User: The target is a helix-turn-helix motif-containing protein from Leuconostoc.

Target sequence: MEIVNRVQHYRKQANLTQEKLAQLAHVSRKTINSLEHGHYTPSLLLALQISKILNLDINVIFSIKE

Starting antibody Fv, numbered sequentially along each chain: VH: EVQLVQSGAEVKKPGSSVKVSCKASGGSFSDSIFSWVRQAPGQGLEWMGGINLLIDKANYAQKFQGRVTITADESTSTAYMELSSLRSEDTAVYYCARQGLLFTSNSEDSWGQGTLVTVSS VL: NFMLTQPHSVSESPGKTVTISCTRSSGSIGSFYVYWYQQRPGSAPTTVIYRGSNRASGVPDRFSGSIDSSSNSASLTISGLKTEDEADYYCQSRGDAVAGFVFGGGTKLTVL

Backbone model:
Amino acid sequence: MEIVNRVQHYRKQANLTQEKLAQLAHVSRKTINSLEHGHYTPSLLLALQISKILNLDINVIFSIKE
Amino acid sequence: EVQLVQSGAEVKKPGSSVKVSCKASGGSFSDSIFSWVRQAPGQGLEWMGGINLLIDKANYAQKFQGRVTITADESTSTAYMELSSLRSEDTAVYYCARQGLLFTSNSEDSWGQGTLVTVSS
Amino acid sequence: NFMLTQPHSVSESPGKTVTISCTRSSGSIGSFYVYWYQQRPGSAPTTVIYRGSNRASGVPDRFSGSIDSSSNSASLTISGLKTEDEADYYCQSRGDAVAGFVFGGGTKLTVL
Repeated sequence: MEIVNRVQHYRKQANLTQEKLAQLAHVSRKTINSLEHGHYTPSLLLALQISKILNLDINVIFSIKE
Repeated sequence: EVQLVQSGAEVKKPGSSVKVSCKASGGSFSDSIFSWVRQAPGQGLEWMGGINLLIDKANYAQKFQGRVTITADESTSTAYMELSSLRSEDTAVYYCARQGLLFTSNSEDSWGQGTLVTVSS
Repeated sequence: NFMLTQPHSVSESPGKTVTISCTRSSGSIGSFYVYWYQQRPGSAPTTVIYRGSNRASGVPDRFSGSIDSSSNSASLTISGLKTEDEADYYCQSRGDAVAGFVFGGGTKLTVL
């Protein structure tokens, strides 16, 4: 069971760089890059921060995959 | 609670520009999306564009792309909309509207009182 | 790049229930929040429903918002209809752009 996400898609639609999204979410750019490539399971706090920054319901951005 | 007060009515000649202000008070300015929505006489609401203040990004409706500029000034808690190359079809009431971002207090959506812009010779 | 389609007008008698539909032309209606606004003649719009089904402050619980994925639509339902509910009603949603909003064409509610 793993988390699948559309962070890269919605970040690009918002015209945000990985660096800018990282700054807004108070994490490193490497964390955002790892998240977008599926190598990082975000904490609940990070997921909620990304949901706020992109202004999208968390379930639009993140889902569970078997 | 956020209150939105817009600048007063304007009469403009064709070909000129108008800049309408929308001053916010009583809440956080930066955790917001400010939209500009106009309504021609007898018509519905038409979204012109908006600015997301958290990420400092503006988007515009295709119909207005190239004629409208939306900005904000955090120091005065004021959003602006400038519409150029005015024509008679631009005669309308111009509203600013604010939506709070997710996980902010729902306080939430506010509408300005509207600004009548009349374009005539 | 998408449209929200509303009926031009609806009417119903006081005390009855009316439903105003808002159909999204592309993309899932459930992917982005839907808002509902009320506008009485000569007045600025006011928010009735935010984020799909939440009533704005001061809005009676006879107003409700819902989503129907099968028809790709949202609905505003007003039960116990009162004459003061006579107004224009607009739905609004967003696309992929974070500030890119679309309004429906509006529905005139007449209470007979």

Advisor: Every structure and outcome here is predicted, and none is measured.

User: What does heavy-chain Leu101→Gln + light-chain Tyr33→His + light-chain Val98→Met do?

Advisor: It ranks far worse than the starting design, our incumbent, and has no reliable pose. Originally, Leu101 rests against target Asn55 and Tyr33 hydrogen-bonds to target Asp57, so disturbing either may be responsible.

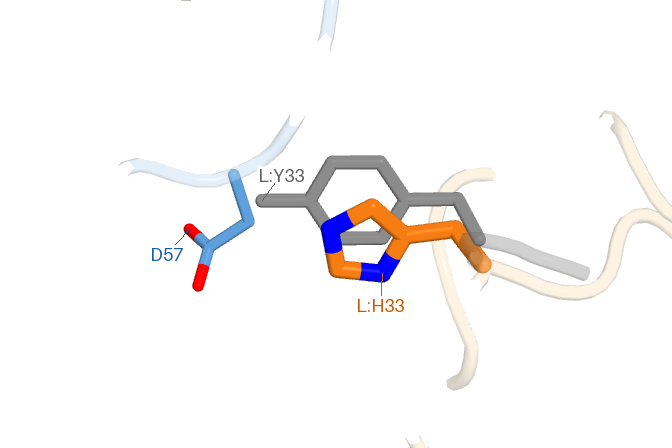
Light-chain Tyr33→His overlaid on the incumbent's pose near target Asp57, with the old side chain gray, the new orange and target residues blue. Only one of the repeated predictions is pictured each time, with dashes for its possible hydrogen bonds; the text follows the consensus of the predictions, so the two can differ.

User: And heavy-chain Ile33→Ser + Lys57→Glu + Leu102→Asn?

Advisor: This mutant ranks far worse and cannot be placed confidently. In the incumbent, Lys57 hydrogen-bonds to target Asn15's backbone and Leu102 lies against target Asn55 and Leu56. Charge reversal and lost hydrophobic surface are both plausible causes.

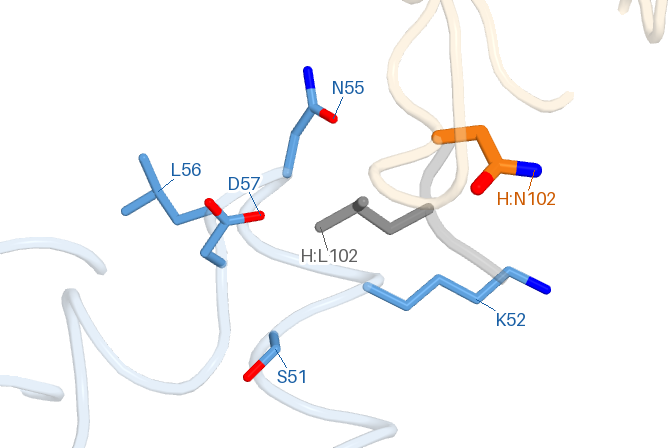
Heavy-chain Leu102→Asn beside target Asn55 and Leu56.

User: How about heavy-chain Ile33→Asn + heavy-chain Ile55→Gln + light-chain Val98→Ile?

Advisor: Far worse, with no dependable pose. Ile55 normally meets target Leu16 and Leu24, a greasy patch that probably suits a polar amide poorly, although that edit is not isolated.

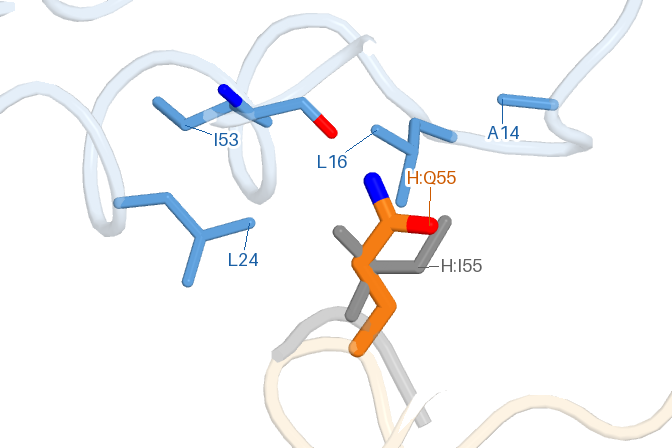
Heavy-chain Ile55→Gln overlaid on the incumbent's pose near target Leu16 and Leu24.

User: What about heavy-chain Thr104→Arg + light-chain Phe32→Leu + light-chain Val98→Gly?

Advisor: It ranks far worse, and its placement is uncertain. Of the replaced residues, only Phe32 has a substantial contact, with target Leu56, but the blame cannot be assigned.

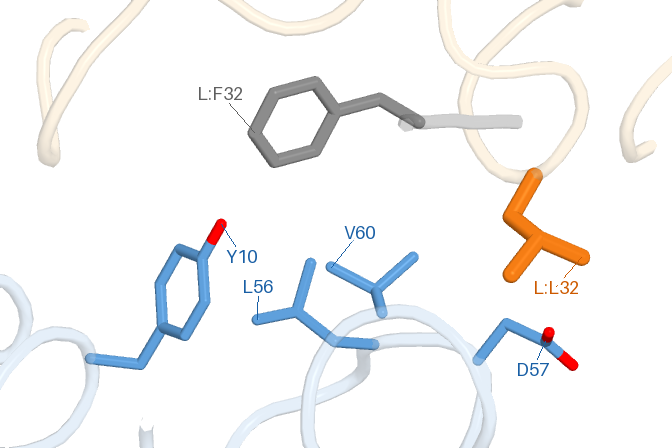
Light-chain Phe32→Leu overlaid on the incumbent's pose near target Leu56 and Val60.

User: And heavy-chain Leu54→Trp + heavy-chain Leu102→Asp + light-chain Val98→Trp?

Advisor: The mutant ranks far worse, and no trustworthy pose emerges. Tryptophan may crowd the spot where Leu54 meets target Lys52 and Ile53, while aspartate would put a charge beside target Leu56.

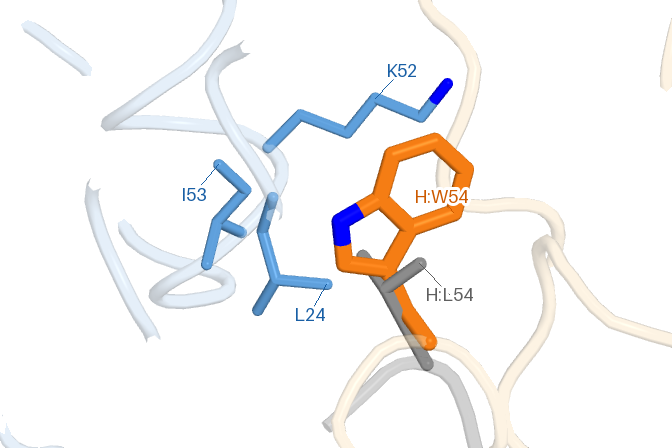
Heavy-chain Leu54→Trp beside target Leu24, Lys52 and Ile53.

User: What happens with heavy-chain Asn52→His + heavy-chain Leu102→Trp + light-chain Asp96→Glu?

Advisor: It ranks better and becomes the incumbent. His52 hydrogen-bonds to the backbone of target Ile53, a residue the asparagine only grazes. Trp102 keeps leucine's contacts, including a backbone hydrogen bond to target Asn55, and spreads onto target Ser51 and Asp57. Glu96 turns glancing contacts into a hydrogen bond with target His9 and packing against Gln13. Longer reach plausibly helps at each position.

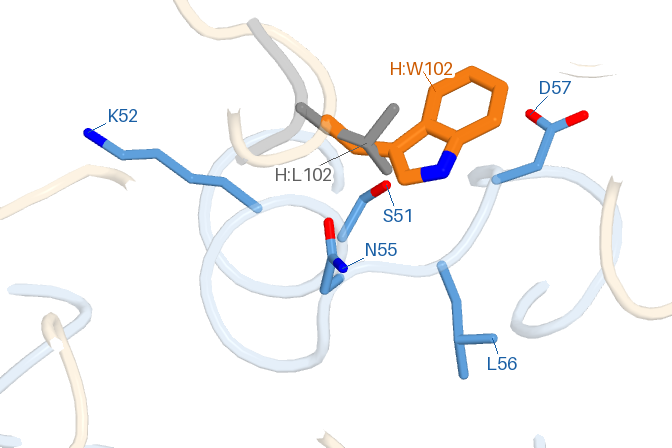
Heavy-chain Leu102→Trp beside target Ser51, Asn55, Leu56 and Asp57.

User: How does heavy-chain Leu54→Ile + light-chain Phe32→Tyr + light-chain Arg94→Leu fare?

Advisor: It ranks far worse. Leucine cannot reproduce Arg94's hydrogen bonds to the backbone of target Leu54 and Asn55, a likely cost. The binder's Ile54 also loses target Ile53, whereas Tyr32 still meets target Leu56.

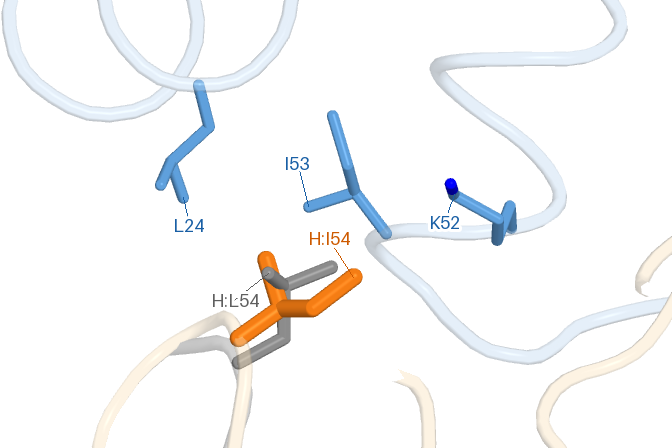
Heavy-chain Leu54→Ile beside target Lys52 and Ile53.

User: And heavy-chain His52→Tyr + heavy-chain Trp102→Leu + light-chain Val98→Ile?

Advisor: This one ranks worse, even though Tyr52 and Ile98 add contacts. Leu102 retains only target Leu56 from tryptophan's broad footprint, and heavy-chain Phe103 loses target Ile58, which may outweigh those gains.

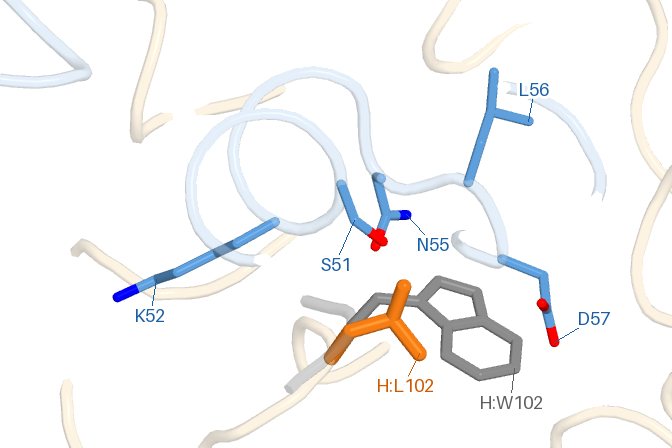
Heavy-chain Trp102→Leu beside target Ser51, Asn55, Leu56 and Asp57.

User: What about heavy-chain Phe103→Val + light-chain Tyr33→Arg + light-chain Val98→Phe?

Advisor: Far worse than the incumbent. Arg33 gains a salt bridge to target Asp57, but valine, probably too short, loses Phe103's packing against target Leu48, Ser51 and Ile58. Neighboring heavy-chain Trp102 also gives up contacts.

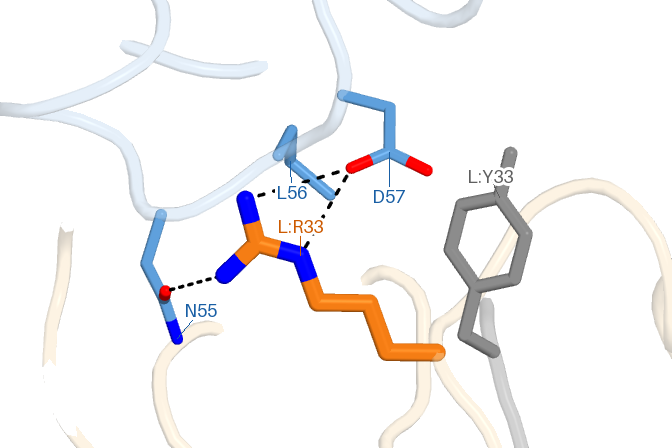
Light-chain Tyr33→Arg beside target Asn55 and Asp57.

User: And heavy-chain Ile55→Val + Phe103→Trp + Thr104→Asp?

Advisor: That combination ranks far worse. Val55 still reaches target Leu16 and Leu24, but Trp103 loses phenylalanine's contacts and Asp104 loses threonine's contact with target Lys52. A larger ring does not guarantee more packing.

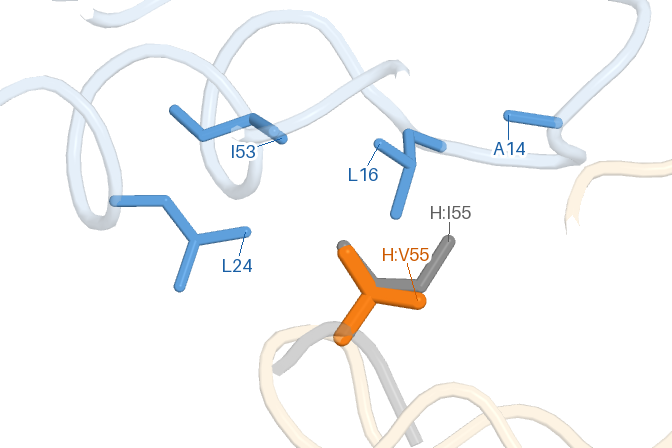
Heavy-chain Ile55→Val beside target Leu16 and Leu24.

User: What does heavy-chain Phe103→Tyr do?

Advisor: It ranks better and is carried forward. The ring keeps its packing against target Leu48, Ser51 and Ile58, and hydrogen bonds form to target Asp57 and the Ile58 backbone. This lone edit earns the credit, probably because its hydroxyl finds polar partners without disturbing the ring's fit.

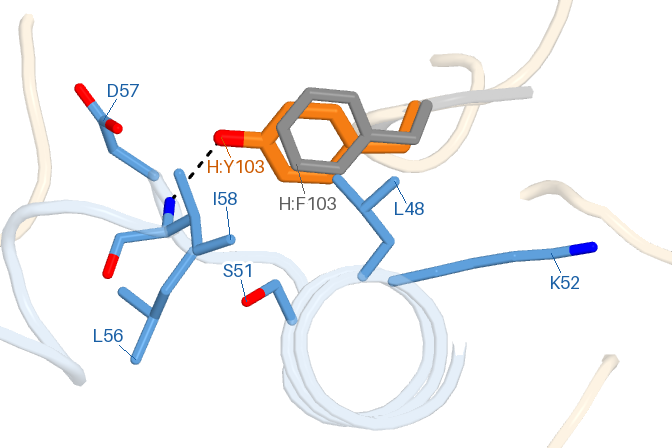
Heavy-chain Phe103→Tyr beside target Leu48, Ser51, Asp57 and Ile58.

User: How about light-chain Ser31→Gly + Phe32→Gly + Tyr33→Leu?

Advisor: It ranks about level, so the incumbent stays. Phe32's contact with target Leu56 and Tyr33's hydrogen bond to target Asp57 disappear. Light-chain Arg94 gains packing against target Leu56, which may partly compensate.

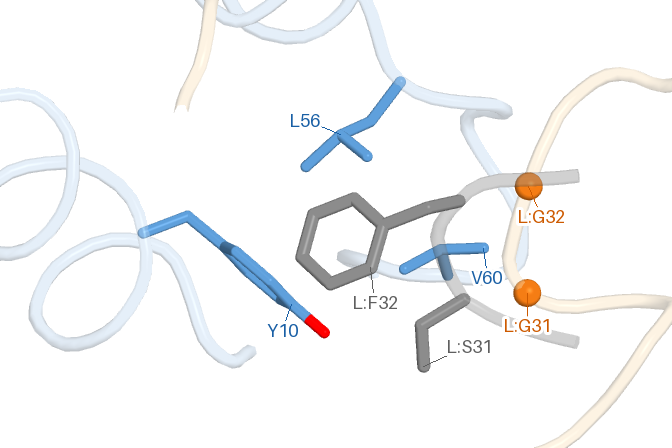
Light-chain Ser31→Gly + Phe32→Gly beside target Tyr10, Leu56 and Val60.

User: And heavy-chain Ile55→Phe?

Advisor: This single edit ranks far worse, leaving no credible pose. Phenylalanine is hydrophobic too, so the patch at target Leu16 and Leu24 seems to need isoleucine's compact shape as well as its greasiness.

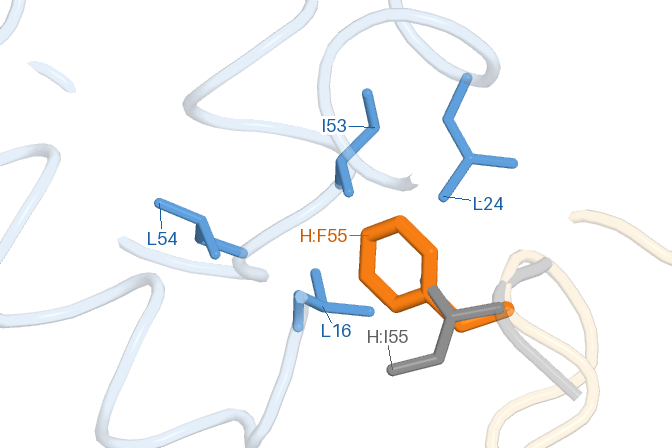
Heavy-chain Ile55→Phe overlaid on the incumbent's pose near target Leu16 and Leu24.

User: What about heavy-chain Asp31→Gln + heavy-chain His52→Ile + light-chain Tyr33→Val?

Advisor: It ranks far worse. Asp31's salt bridge to target Lys52 goes, as do hydrogen bonds from His52 to target Ile53 and Tyr33 to target Asp57. The earlier mutant containing light-chain Tyr33→Leu holds level, so suspicion falls more on the heavy-chain edits.

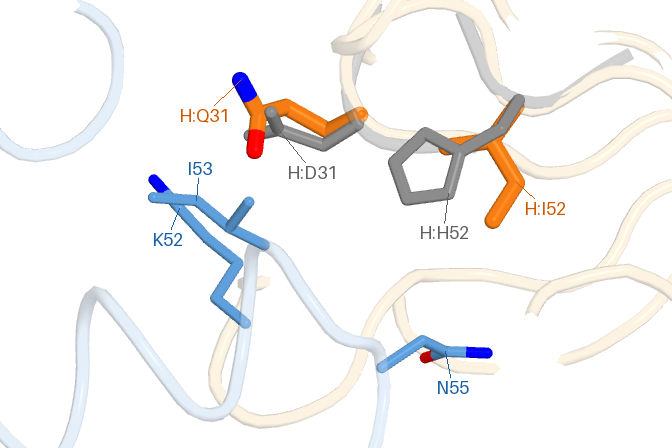
Heavy-chain His52→Ile + Asp31→Gln beside target Lys52, Ile53 and Asn55.

User: And heavy-chain Gly100→Ala + heavy-chain Ser107→Asn + light-chain Val98→Pro?

Advisor: The mutant ranks better and takes over as incumbent. Contacts do not readily explain why: none of the new residues steadily touches the target, and Val98's contact with target Ala14 is lost. Heavy-chain Trp102 trades target Asn55 and Leu56 for Lys52, while heavy-chain Ile33 and light-chain Tyr33 pick up target Asn55. Alanine and proline may stiffen their loops, but that is conjecture.

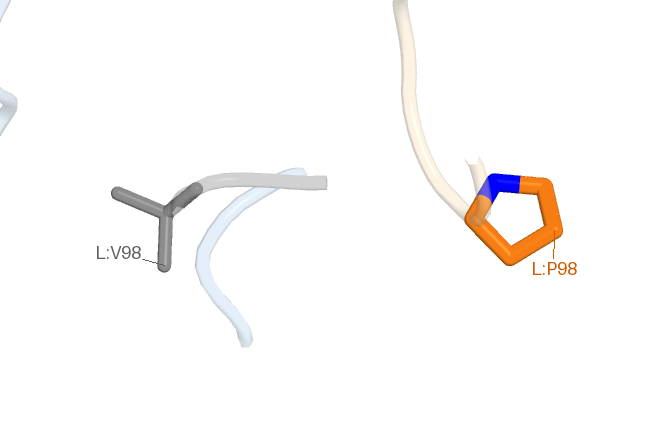
Light-chain Val98→Pro, with the old binder overlaid on the new pose and no target residue near enough to draw.

User: How does light-chain Tyr33→Pro + Gly95→Asp + Ala97→Pro fare?

Advisor: It ranks worse, and the pose moves. Pro33 loses tyrosine's packing and hydrogen bonds along target Asn55 to Asp57, while residue 97 switches from target Gln13 to Tyr10. The prolines may reshape their loops.

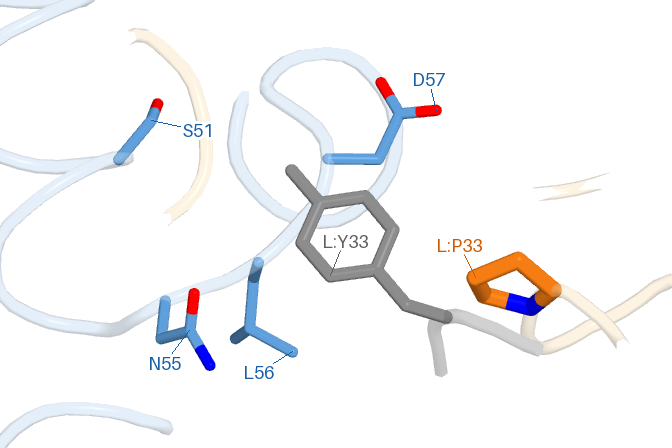
Light-chain Tyr33→Pro beside target Asn55, Leu56 and Asp57.

User: What about light-chain Ser53→Thr?

Advisor: The ranking is essentially unchanged, and the incumbent stays. Neither side chain makes a lasting target contact.

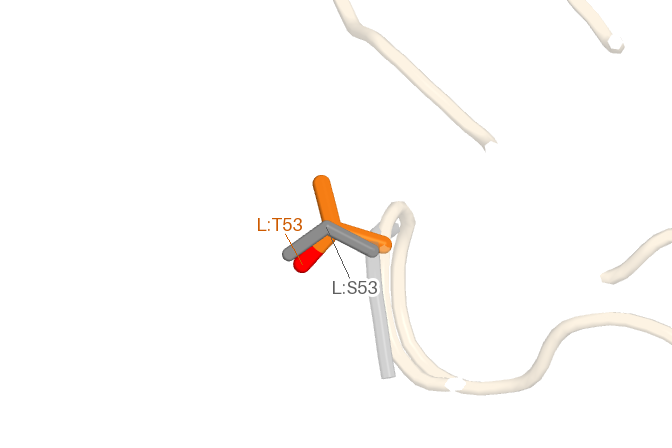
Light-chain Ser53→Thr, with no target residue near enough to draw.

User: And heavy-chain Ile33→Thr + light-chain Ser31→Met + light-chain Arg94→Leu?

Advisor: Far worse, without a reliable pose. In the incumbent, Ile33 meets target Asn55, and Arg94 hydrogen-bonds to target Gln13 and the backbone of target Leu54. Both mutants containing Arg94→Leu fall sharply, suggesting that arginine matters, though neither isolates it.

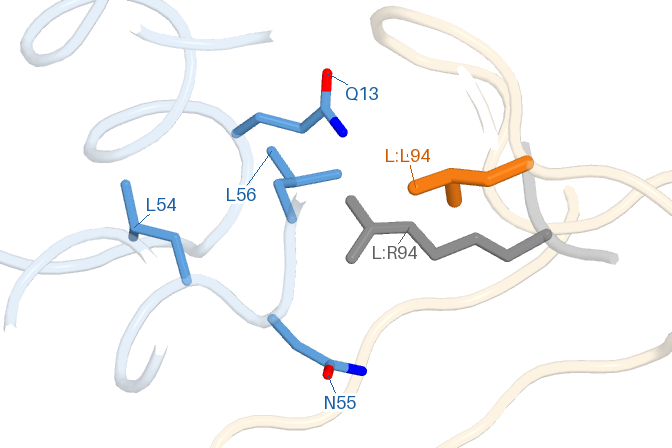
Light-chain Arg94→Leu beside target Gln13, Leu54, Asn55 and Leu56.

User: Which design is best overall?

Advisor: The incumbent carrying heavy-chain Asn52→His + Gly100→Ala + Leu102→Trp + Phe103→Tyr + Ser107→Asn and light-chain Asp96→Glu + Val98→Pro. It ranks far better than the start, with a confidently predicted interface.

Its sequence: VH: EVQLVQSGAEVKKPGSSVKVSCKASGGSFSDSIFSWVRQAPGQGLEWMGGIHLLIDKANYAQKFQGRVTITADESTSTAYMELSSLRSEDTAVYYCARQALWYTSNNEDSWGQGTLVTVSS VL: NFMLTQPHSVSESPGKTVTISCTRSSGSIGSFYVYWYQQRPGSAPTTVIYRGSNRASGVPDRFSGSIDSSSNSASLTISGLKTEDEADYYCQSRGEAPAGFVFGGGTKLTVL

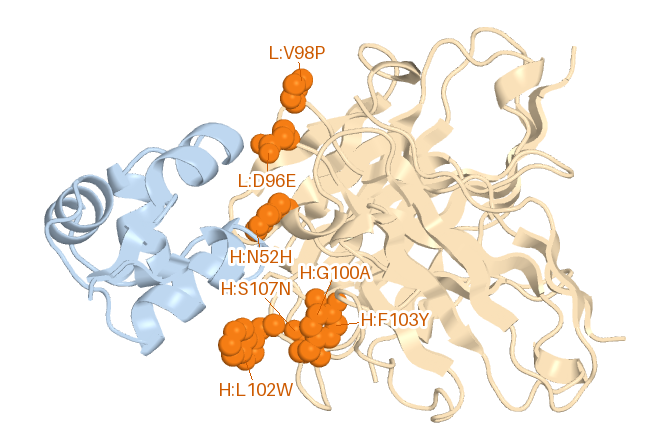
The final complex, with the target pale blue, the binder pale orange and side chains differing from the start as orange spheres.

User: What does this target want from a binder?

Advisor: On the heavy chain, the predictions favor a compact aliphatic residue at 55 against target Leu16 and Leu24, and tyrosine over phenylalanine at 103. Single edits support both, although Tyr103 is not among the final pose's steady contacts. Combined edits suggest an acid at 31 for target Lys52, a hydrogen-bond donor at 52 for target Ile53's backbone, leucine at 54 and tryptophan at 102.

On the light chain, they favor long polar side chains, Arg94 and Glu96, near target Gln13. Phe32 and Tyr33 cover the region around target Leu56, though they appear replaceable in an earlier incumbent. Light-chain Pro98 with heavy-chain Ala100 and Asn107 is supported only as a set.

The predictions argue against phenylalanine at heavy-chain 55 and, less directly, against polar replacements at heavy-chain 33, 55 and 102, valine or tryptophan at heavy-chain 103, and leucine at light-chain 94.